Side-chain replacements in a nanobody designed against 6-carboxy-5,6,7,8-tetrahydropterin synthase

The target is 6-carboxy-5,6,7,8-tetrahydropterin synthase from Bacteroidota, possibly just one domain of it, and the binder is a nanobody (VHH). All structures and binding effects described here are computed predictions rather than measurements.

Target sequence: MASRIKISLKNEMTAYFAFFQITVLTSLSMLSVTKIFRFEMAHALNGYQGPCRFIHGHSYELHVSICPVHTSHEYIPAPGILYDFKELKKLVQETVISRLDHHLVLSAEYMEKEKPQQTEENLFIMDAEPSAENLLLWIRHNLLIILPASIKLHALRLYETKDSYAEWRSE

Starting nanobody: QVQLQESGGGLVEAGGSLRLSCLGSGLPRHINARGWFRQAPGKEREFVASIASGDDNTNYADSVKGRFTISRDNAKNTVYLQMSSLKPEDTAVYYCAGIDQSDDKVWGQGTQVTVSS

Backbone model:
């Protein structure tokens, strides 16, 4: 009853070790800092088969991670910070949070098809369906362009609920 | 390959106006955010203005709010920076910025703006 099929663990283990080594080296060479933002937003998704096609809200949690454009193992010169968290807060608040927090976000297609009676000044009409994924891409595009030249956007994570999120990572 | 070409720089007296243009090619169609940065001698490159994908949401550095306006002509693949009430401290090389398909910021060659008193 002994197995006659021997799977070559050497090839799989070699790939595993190579992947592990690449992952470890990347992690060890990358310094990043993260600031967390929270906002309340309502949306609806055109074309969804289910309750999400109706206007509803979530409490979102956004993680914004930045790293230096040039990786170094040296200490950061005085004052010892990569980027001031107060300045990061201002950038993200002005470019992202102020546009989303306490807003209703609907796609242009949704507005055309459903023609909702909406008079609130906090309406944001987006060129895509405002899913967590598309919101994250929109956030990414705006942050990528506005960050200082010395700083790179490393990762974004957007929680739509406590248990689910969309994520983008720079590679 | 993404290419950005600035134009419109030059010498102008304080209080004057200039319009910079940034012609883009090779940019991803769905990623259309663009920005302007500037670098004065001996200083780091600093953010000036940006225009977002989609709804053309704009952002400005505090030092230029009310004086500079960023705009876009999608048909010409061009972004503009209208500069008004120029001051000697606005003297810098102005760079257009875009994002390539690898999510890297890409720069044009820059255009010199010199504001004389």
């Amino acid at each position: 009853m002994a197995s006659r099929i021997k799977i070559s663990l050497k090839n799989e283990m070699t790939a595993y070790f190579a992947f592990f080594q690449i992952t470890v080296l990347t992690s060890l060479s990358m310094l990043s800092v993260t600031k967390i933002f929270r906002f309340e937003m309502a949306h609806a998704l055109n074309g969804y088969q289910g309750p999400c096609r109706f206007i509803h809200g979530h409490s979102y949690e956004l993680h914004v991670s930045i790293c230096p454009v040039h990786t170094s193992h040296e200490y950061i010169p005085a004052p010892g910070i990569l980027y001031d968290f107060k300045e990061l807060k201002k950038l993200v608040q002005e470019t992202v949070i102020s546009r989303l927090d306490h807003h209703l976000v609907l796609s242009a297609e949704y507005m055309e098809k459903e023609k909702p009676q909406q008079t609130e000044e906090n309406l944001f009409i987006m060129d895509a369906e405002p899913s967590a994924e598309n919101l994250l891409l929109w956030i990414r595009h705006n942050l990528l362009i506005i960050l200082p030249a010395s700083i790179k956007l490393h990762a974004l994570r957007l929680y739509e609920t406590k248990d689910s999120y969309a994520e983008w990572r720079s590679e | 390959q993404v290419q950005l070409q600035e134009s419109g720089g030059g010498l102008v007296e304080a209080g004057g106006s200039l319009r910079l243009s940034c012609l883009g090619s090779g940019l991803p169609r769905h990623i259309n955010a663009r920005g302007w940065f500037r670098q004065a001698p001996g200083k780091e490159r600093e953010f000036v203005a940006s225009i977002a994908s989609g709804d053309d949401n704009t952002n400005y550095a505090d030092s230029v709010k009310g004086r500079f306006t960023i705009s876009r002509d999608n048909a010409k693949n061009t972004v503009y920076l209208q500069m008004s009430s120029l001051k000697p401290e606005d003297t810098a090389v102005y760079y257009c910025a875009g994002i390539d398909q690898s999510d890297d910021k890409v720069w044009g060659q820059g255009t010199q703006v010199t504001v004389s008193s």

Numbering is sequential along each chain, not by an antibody scheme. The starting design sits against a helical stretch of the target. Binder Ile31 and Ala33 in CDR1 lie against target His141 and Ile145, respectively, while binder Ile99 in CDR3 covers Leu144 and Ile145, and framework Phe47 meets Ile146. Around this patch, binder Asp55, Asp62, Asp103 and Asp104 form salt bridges with target Arg99, Lys90, Arg140 and Lys152, in that order.

Each mutant is made from and compared with the reference, the best design so far, which is initially the starting design.

Problem: What does Lys105Arg do in the binder's CDR3?

Solution: It is predicted to be harmless, with no clear gain. Lysine rests on target Ile145 and hydrogen-bonds to the backbone of Leu147. Arginine keeps that bond and reaches the backbone of Pro148, but gives up the Ile145 packing, so the changes may cancel. Lys105 stays.

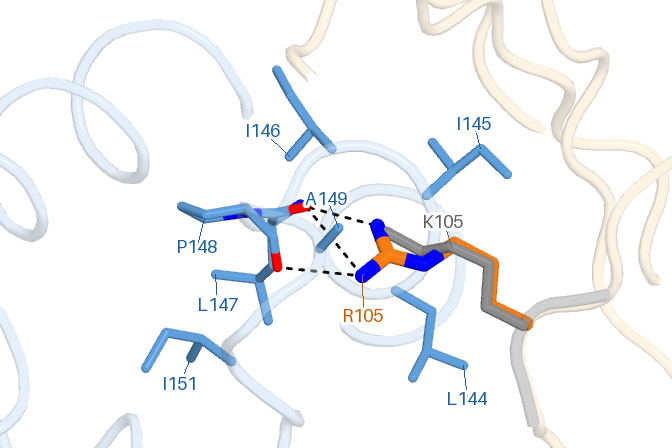
Lys105Arg near target Ile145, Leu147 and Pro148, with the old side chain gray, the new one orange and target residues blue. In every panel, a dashed line is a polar contact in that particular model; the text goes by what most predictions agree on, which may be fewer bonds.

Problem: How does Gly35Met in CDR1 fare?

Solution: Predicted binding is much weaker. Gly35 only grazes target Ile145, and with methionine the complex cannot be modelled reliably. The apparent gap beside glycine may be too small for a long side chain.

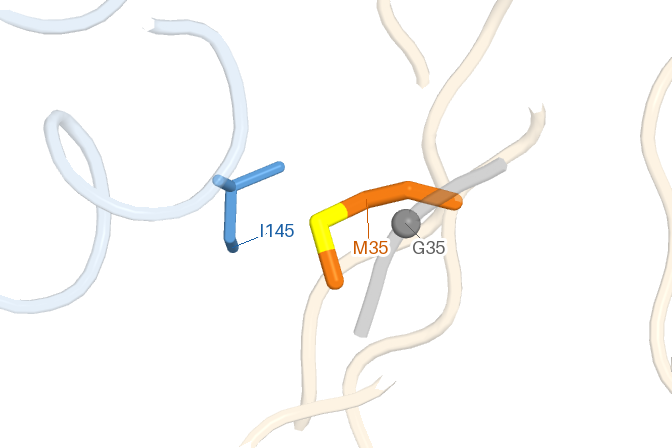
Gly35Met beside target Ile145.

Problem: What about an aromatic ring there, Gly35Tyr?

Solution: This is a large predicted loss. Glycine's faint contact with target Ile145 gives way to an uncertain binding arrangement. A rigid ring plausibly crowds the helix or the nanobody itself.

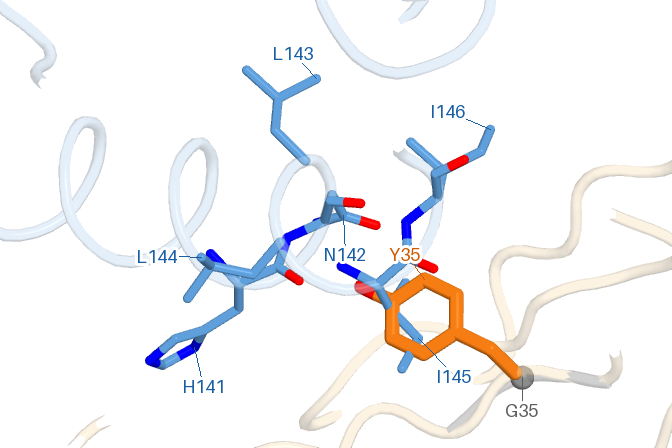
Gly35Tyr laid onto the reference pose, near target His141, Asn142, Ile145 and Ile146.

Problem: How does Gly35His compare with the reference?

Solution: It is predicted to be very harmful, again with no dependable placement on the target. Flexible, aromatic and polar side chains all fare badly here, which points to size as the shared difficulty. Gly35 stays.

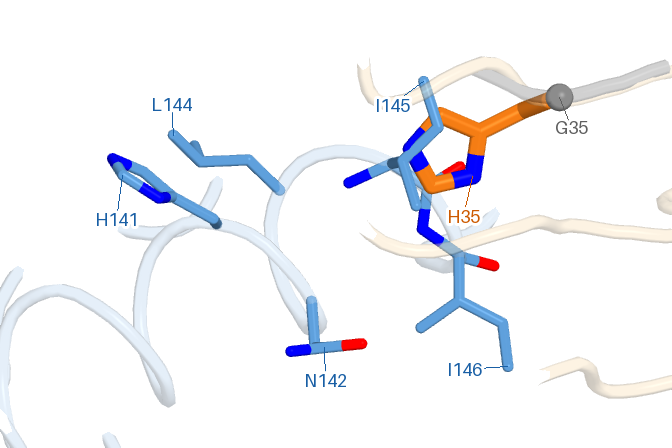
Gly35His laid onto the reference pose, near target His141, Leu144 and Ile145.

Problem: What follows from Ala97Phe at the base of CDR3?

Solution: A large predicted loss follows. Alanine lightly brushes target Ile145, whereas the phenylalanine mutant has no trustworthy modelled position. A ring could suit isoleucine chemically, but probably lacks room. Ala97 is kept.

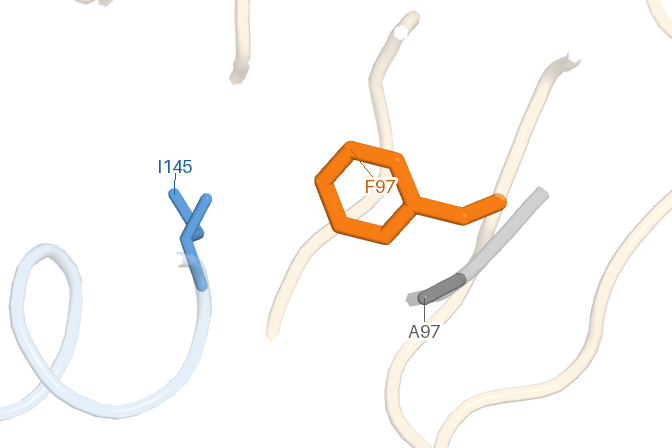
Ala97Phe beside target Ile145.

Problem: What is the effect of Lys105Leu in CDR3?

Solution: Predicted binding is far weaker, and how the mutant sits is unclear. Leucine is hydrophobic, but its side chain cannot supply lysine's hydrogen bond to the target Leu147 backbone. Since arginine is tolerated, a long, positively charged donor seems to matter. The reference is unchanged.

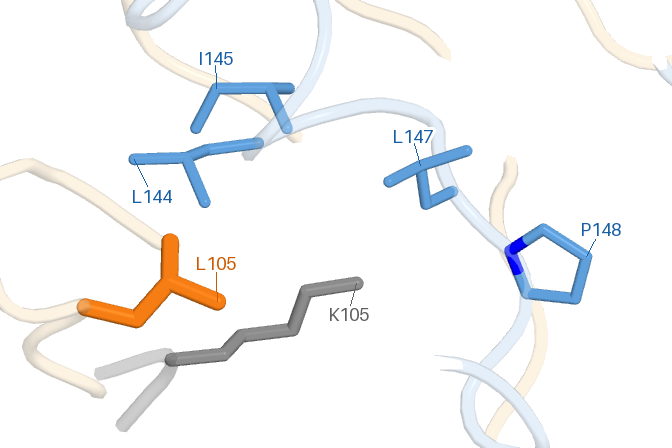
Lys105Leu near target Leu144, Ile145, Leu147 and Pro148.

Problem: How does the design respond to Gly98Leu in CDR3?

Solution: The replacement is predicted to be very harmful. Like glycine, leucine hardly meets target Ile145. Binder Asn32 gains contact with target His141, but binder Ile31, Asp55 and Asp103 lose their packing on His141, Phe124 and Trp168, respectively. The added bulk may shift the loops without contributing a useful contact, and it is not kept.

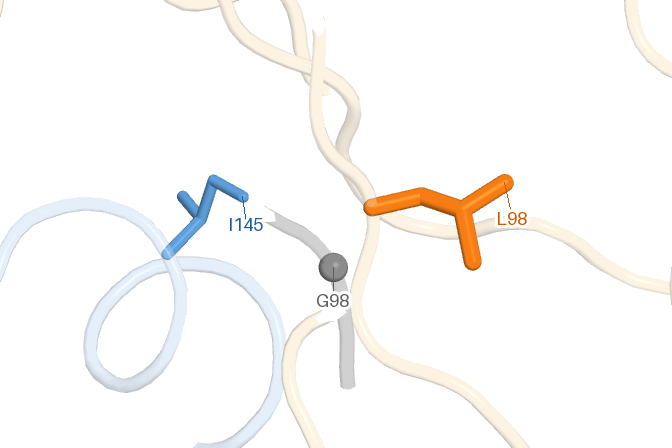
Gly98Leu beside target Ile145.

Problem: What happens with Asp104Glu in CDR3?

Solution: Predicted binding is about the same. Aspartate forms a salt bridge with target Lys152, which the longer glutamate only skims. That bridge appears dispensable, at least while the negative charge remains. Asp104 stays.

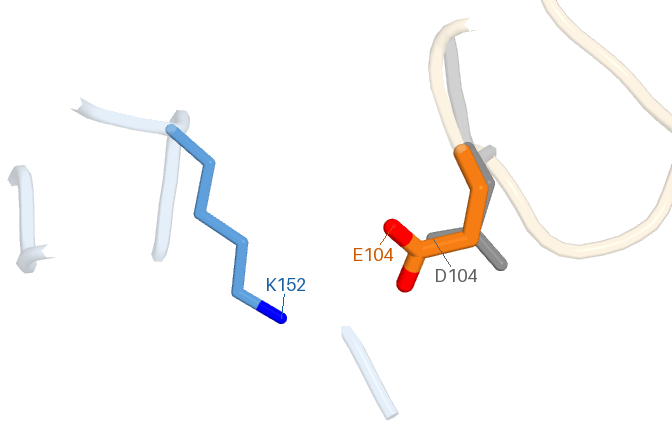
Asp104Glu beside target Lys152.

Problem: What does Ile31Lys do in CDR1?

Solution: It is predicted to be harmless, but no improvement. Lysine lies against target His141 as isoleucine does, presumably using its hydrocarbon stem. Binder Ser53 gains backbone hydrogen bonds with target Trp138 and Asn142, while losses include the bridge from binder Asp104 to target Lys152. Ile31 is retained.

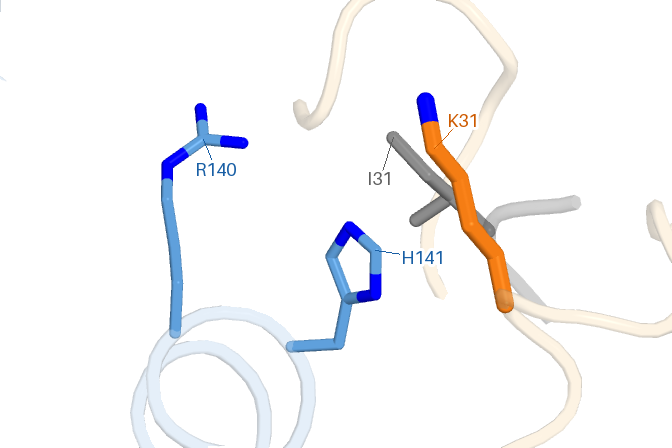
Ile31Lys near target Arg140 and His141.

Problem: How does Ala33Val in CDR1 fare?

Solution: It is a predicted gain. Alanine contacts target Ile145, whereas valine settles against His141, and binder Ala97 now presses on Ile145. Binder Asp55 and Asp103 lose packing on target Phe124 and Leu144, respectively. A small branched side chain probably fits the helix surface more snugly. This mutant becomes the reference.

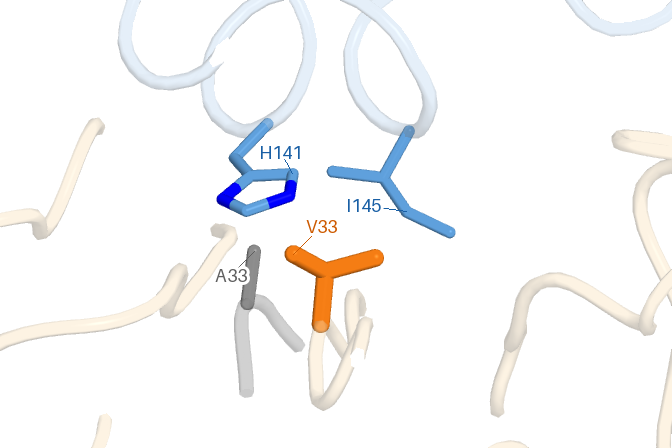
Ala33Val near target His141 and Ile145.

Problem: With Val33 in place, what does Ile31Ala do?

Solution: Predicted binding is much weaker. In this reference, isoleucine spans target Arg140 and His141, but alanine reaches only His141. A new backbone hydrogen bond between binder His30 and target His141 does not compensate. Given the earlier tolerance of lysine, side-chain reach seems important. Ile31 stays.

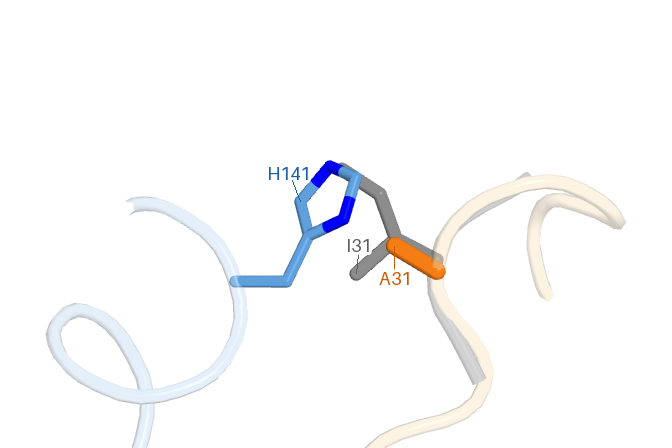
Ile31Ala beside target His141, with the earlier binder laid onto the new pose.

Problem: What is the effect of Gly98Met in CDR3?

Solution: The result is a predicted loss. Methionine gets no better hold on target Ile145 than glycine. Binder Val33, Asp55 and Asn57 gain contacts, but binder Ala97, Asp103 and Asp104 lose theirs with target Ile145, Trp168 and Lys152, respectively. As with leucine, a side chain here may disturb CDR3. Gly98 stays.

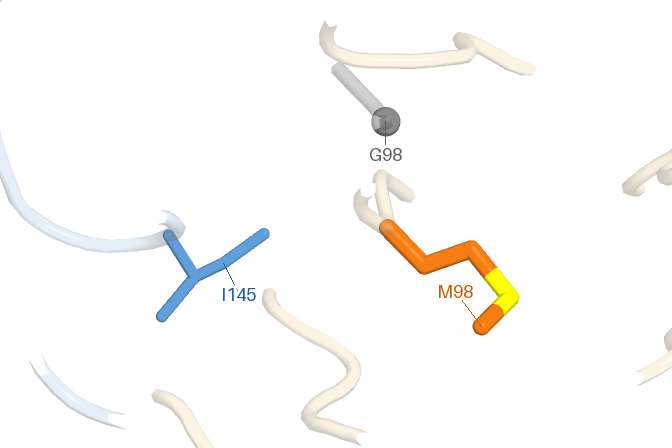
Gly98Met beside target Ile145.

Problem: What follows from Asn57Asp in CDR2?

Solution: The replacement is predicted to be helpful. Asparagine sits loosely near target Arg99, Trp138 and Asn142, whereas aspartate lies against Trp138 and hydrogen-bonds to it. A carboxylate is a good acceptor for the indole NH, which may explain the gain. Binder Ser50 also replaces Ala97 against target Ile145. The reference is now Ala33Val/Asn57Asp.

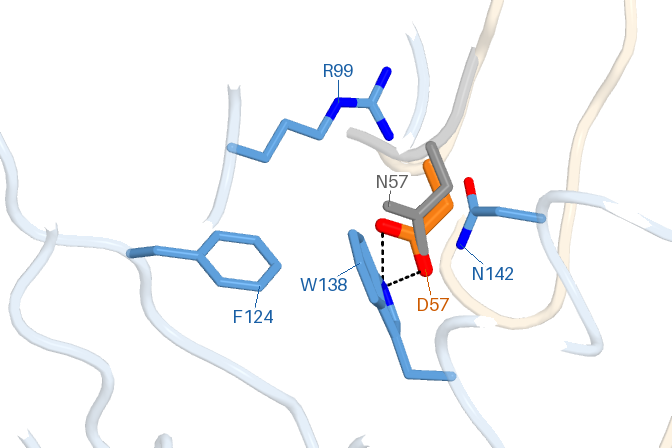
Asn57Asp near target Arg99, Phe124, Trp138 and Asn142.

Problem: What does Ser102His do in CDR3?

Solution: Predicted binding is essentially unchanged. Both residues make a backbone hydrogen bond with target Lys152, so the side chain probably matters little. Ser102 stays.

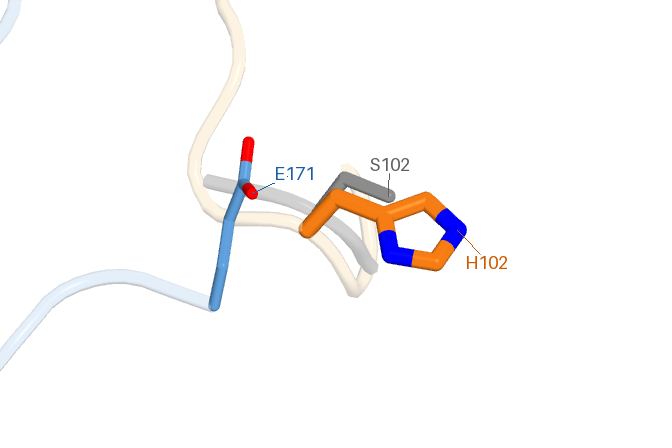
Ser102His near target Glu171.

Problem: How does Lys105Arg fare in the present reference?

Solution: It is again predicted to be harmless. Lysine here rests on target Ile145 and hydrogen-bonds to the backbones of Ile145 and Leu147. Arginine extends the bonding to Pro148, Ala149 and Ile151 and also lies against Ala149. These extra contacts bring no clear predicted gain, for reasons the structure does not reveal. Lys105 stays.

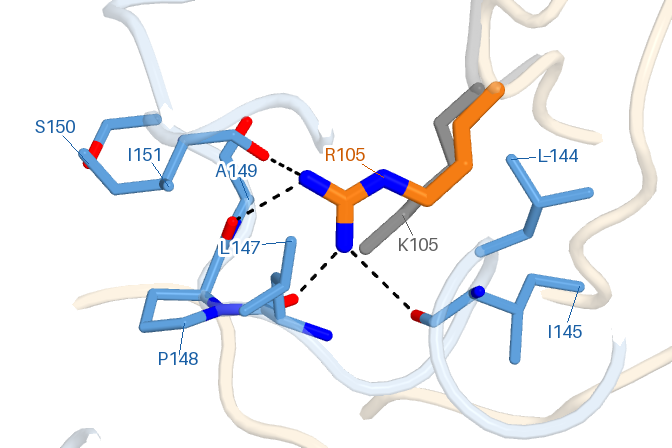
Lys105Arg near target Ile145, Leu147, Pro148, Ala149 and Ile151.

Problem: What happens with Asp56Ser in CDR2?

Solution: Predicted binding is weaker. Neither residue holds a steady target contact, so the effect is probably indirect, through loop shape or charge. Binder Asp57 gains bonds to target Arg99 and Asn142, but binder Thr58 loses its backbone hydrogen bond with that arginine, and binder Phe37 and Ser50 come away from target Ile145. Asp56 is kept.

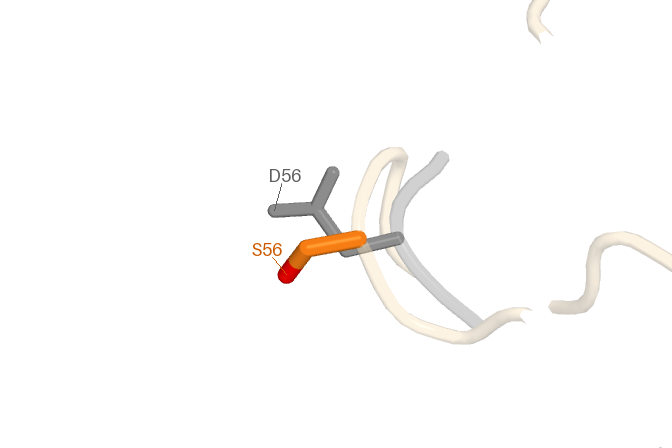
Asp56Ser, with no target residue near enough to draw.

Problem: What is the effect of Ile99Leu in the binder's CDR3?

Solution: It is a large predicted loss. Leucine still covers target Leu144 and Ile145, and adds His141. Elsewhere, binder Asp57 and Asp103 gain contacts, but binder Ile31 leaves target Arg140, and binder Phe37 and Ser50 leave Ile145. Moving the side chain's branch point may unsettle the surrounding fit. Ile99 stays.

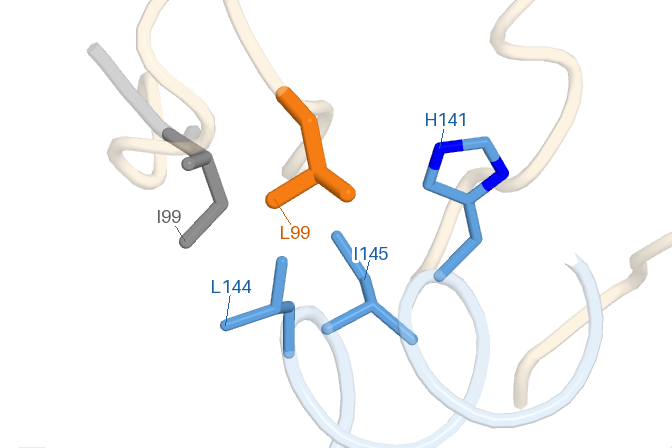
Ile99Leu near target His141, Leu144 and Ile145.

Problem: How does Asp57Gln in CDR2 compare?

Solution: It is predicted to be harmful. Glutamine still touches target Trp138 but loses the hydrogen bond. Binder Ala52 loses contact with target Asn142, and Ala97 takes over from Ser50 against target Ile145. Both amides fall short of aspartate, suggesting that a short, charged acceptor suits this spot. Asp57 stays.

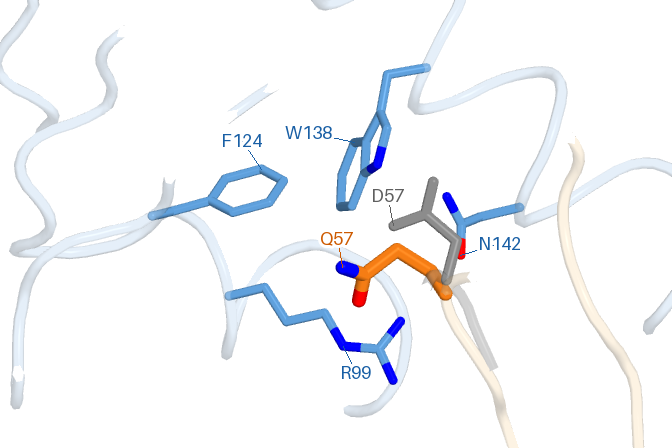
Asp57Gln near target Arg99, Phe124, Trp138 and Asn142.

The best design overall is Ala33Val/Asn57Asp, with a confidently modelled interface and much stronger predicted binding than the starting design.

Final nanobody: QVQLQESGGGLVEAGGSLRLSCLGSGLPRHINVRGWFRQAPGKEREFVASIASGDDDTNYADSVKGRFTISRDNAKNTVYLQMSSLKPEDTAVYYCAGIDQSDDKVWGQGTQVTVSS

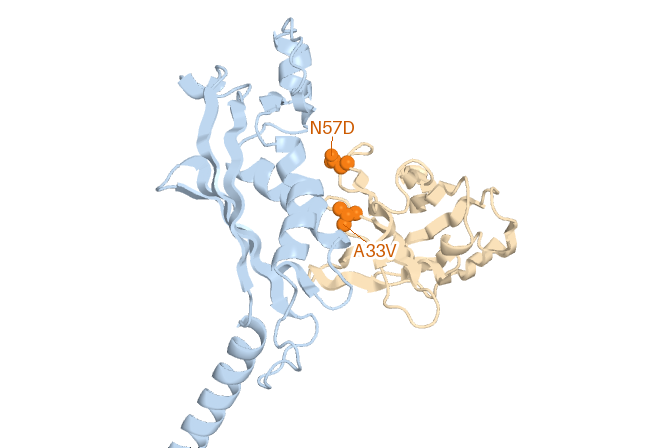
The final complex, with the target pale blue, the binder pale orange and the Val33 and Asp57 side chains as orange spheres.

The predictions favor a close, largely hydrophobic fit over target His141, Leu144, Ile145 and Ile146. On the binder, this means a small branched valine at 33, isoleucine rather than leucine at 99, and enough reach at 31, as isoleucine or lysine provides. Framework Phe37 and Phe47 complete the patch, though neither is varied here.

At the edges, they favor aspartate at binder 57 for target Trp138, and lysine or arginine at binder 105 for the backbone around target Leu147. Binder Asp62 and Asp103 keep their modelled salt bridges with target Lys90 and Arg140, while positions 102 and 104 tolerate the replacements tried.

The predictions argue against adding bulk at binder Gly35, Ala97 or Gly98, shortening Ile31 to alanine, putting leucine at 105, or exchanging Asp56 for serine. Against this target, neither an apparent gap nor an extra contact is enough to promise a predicted gain.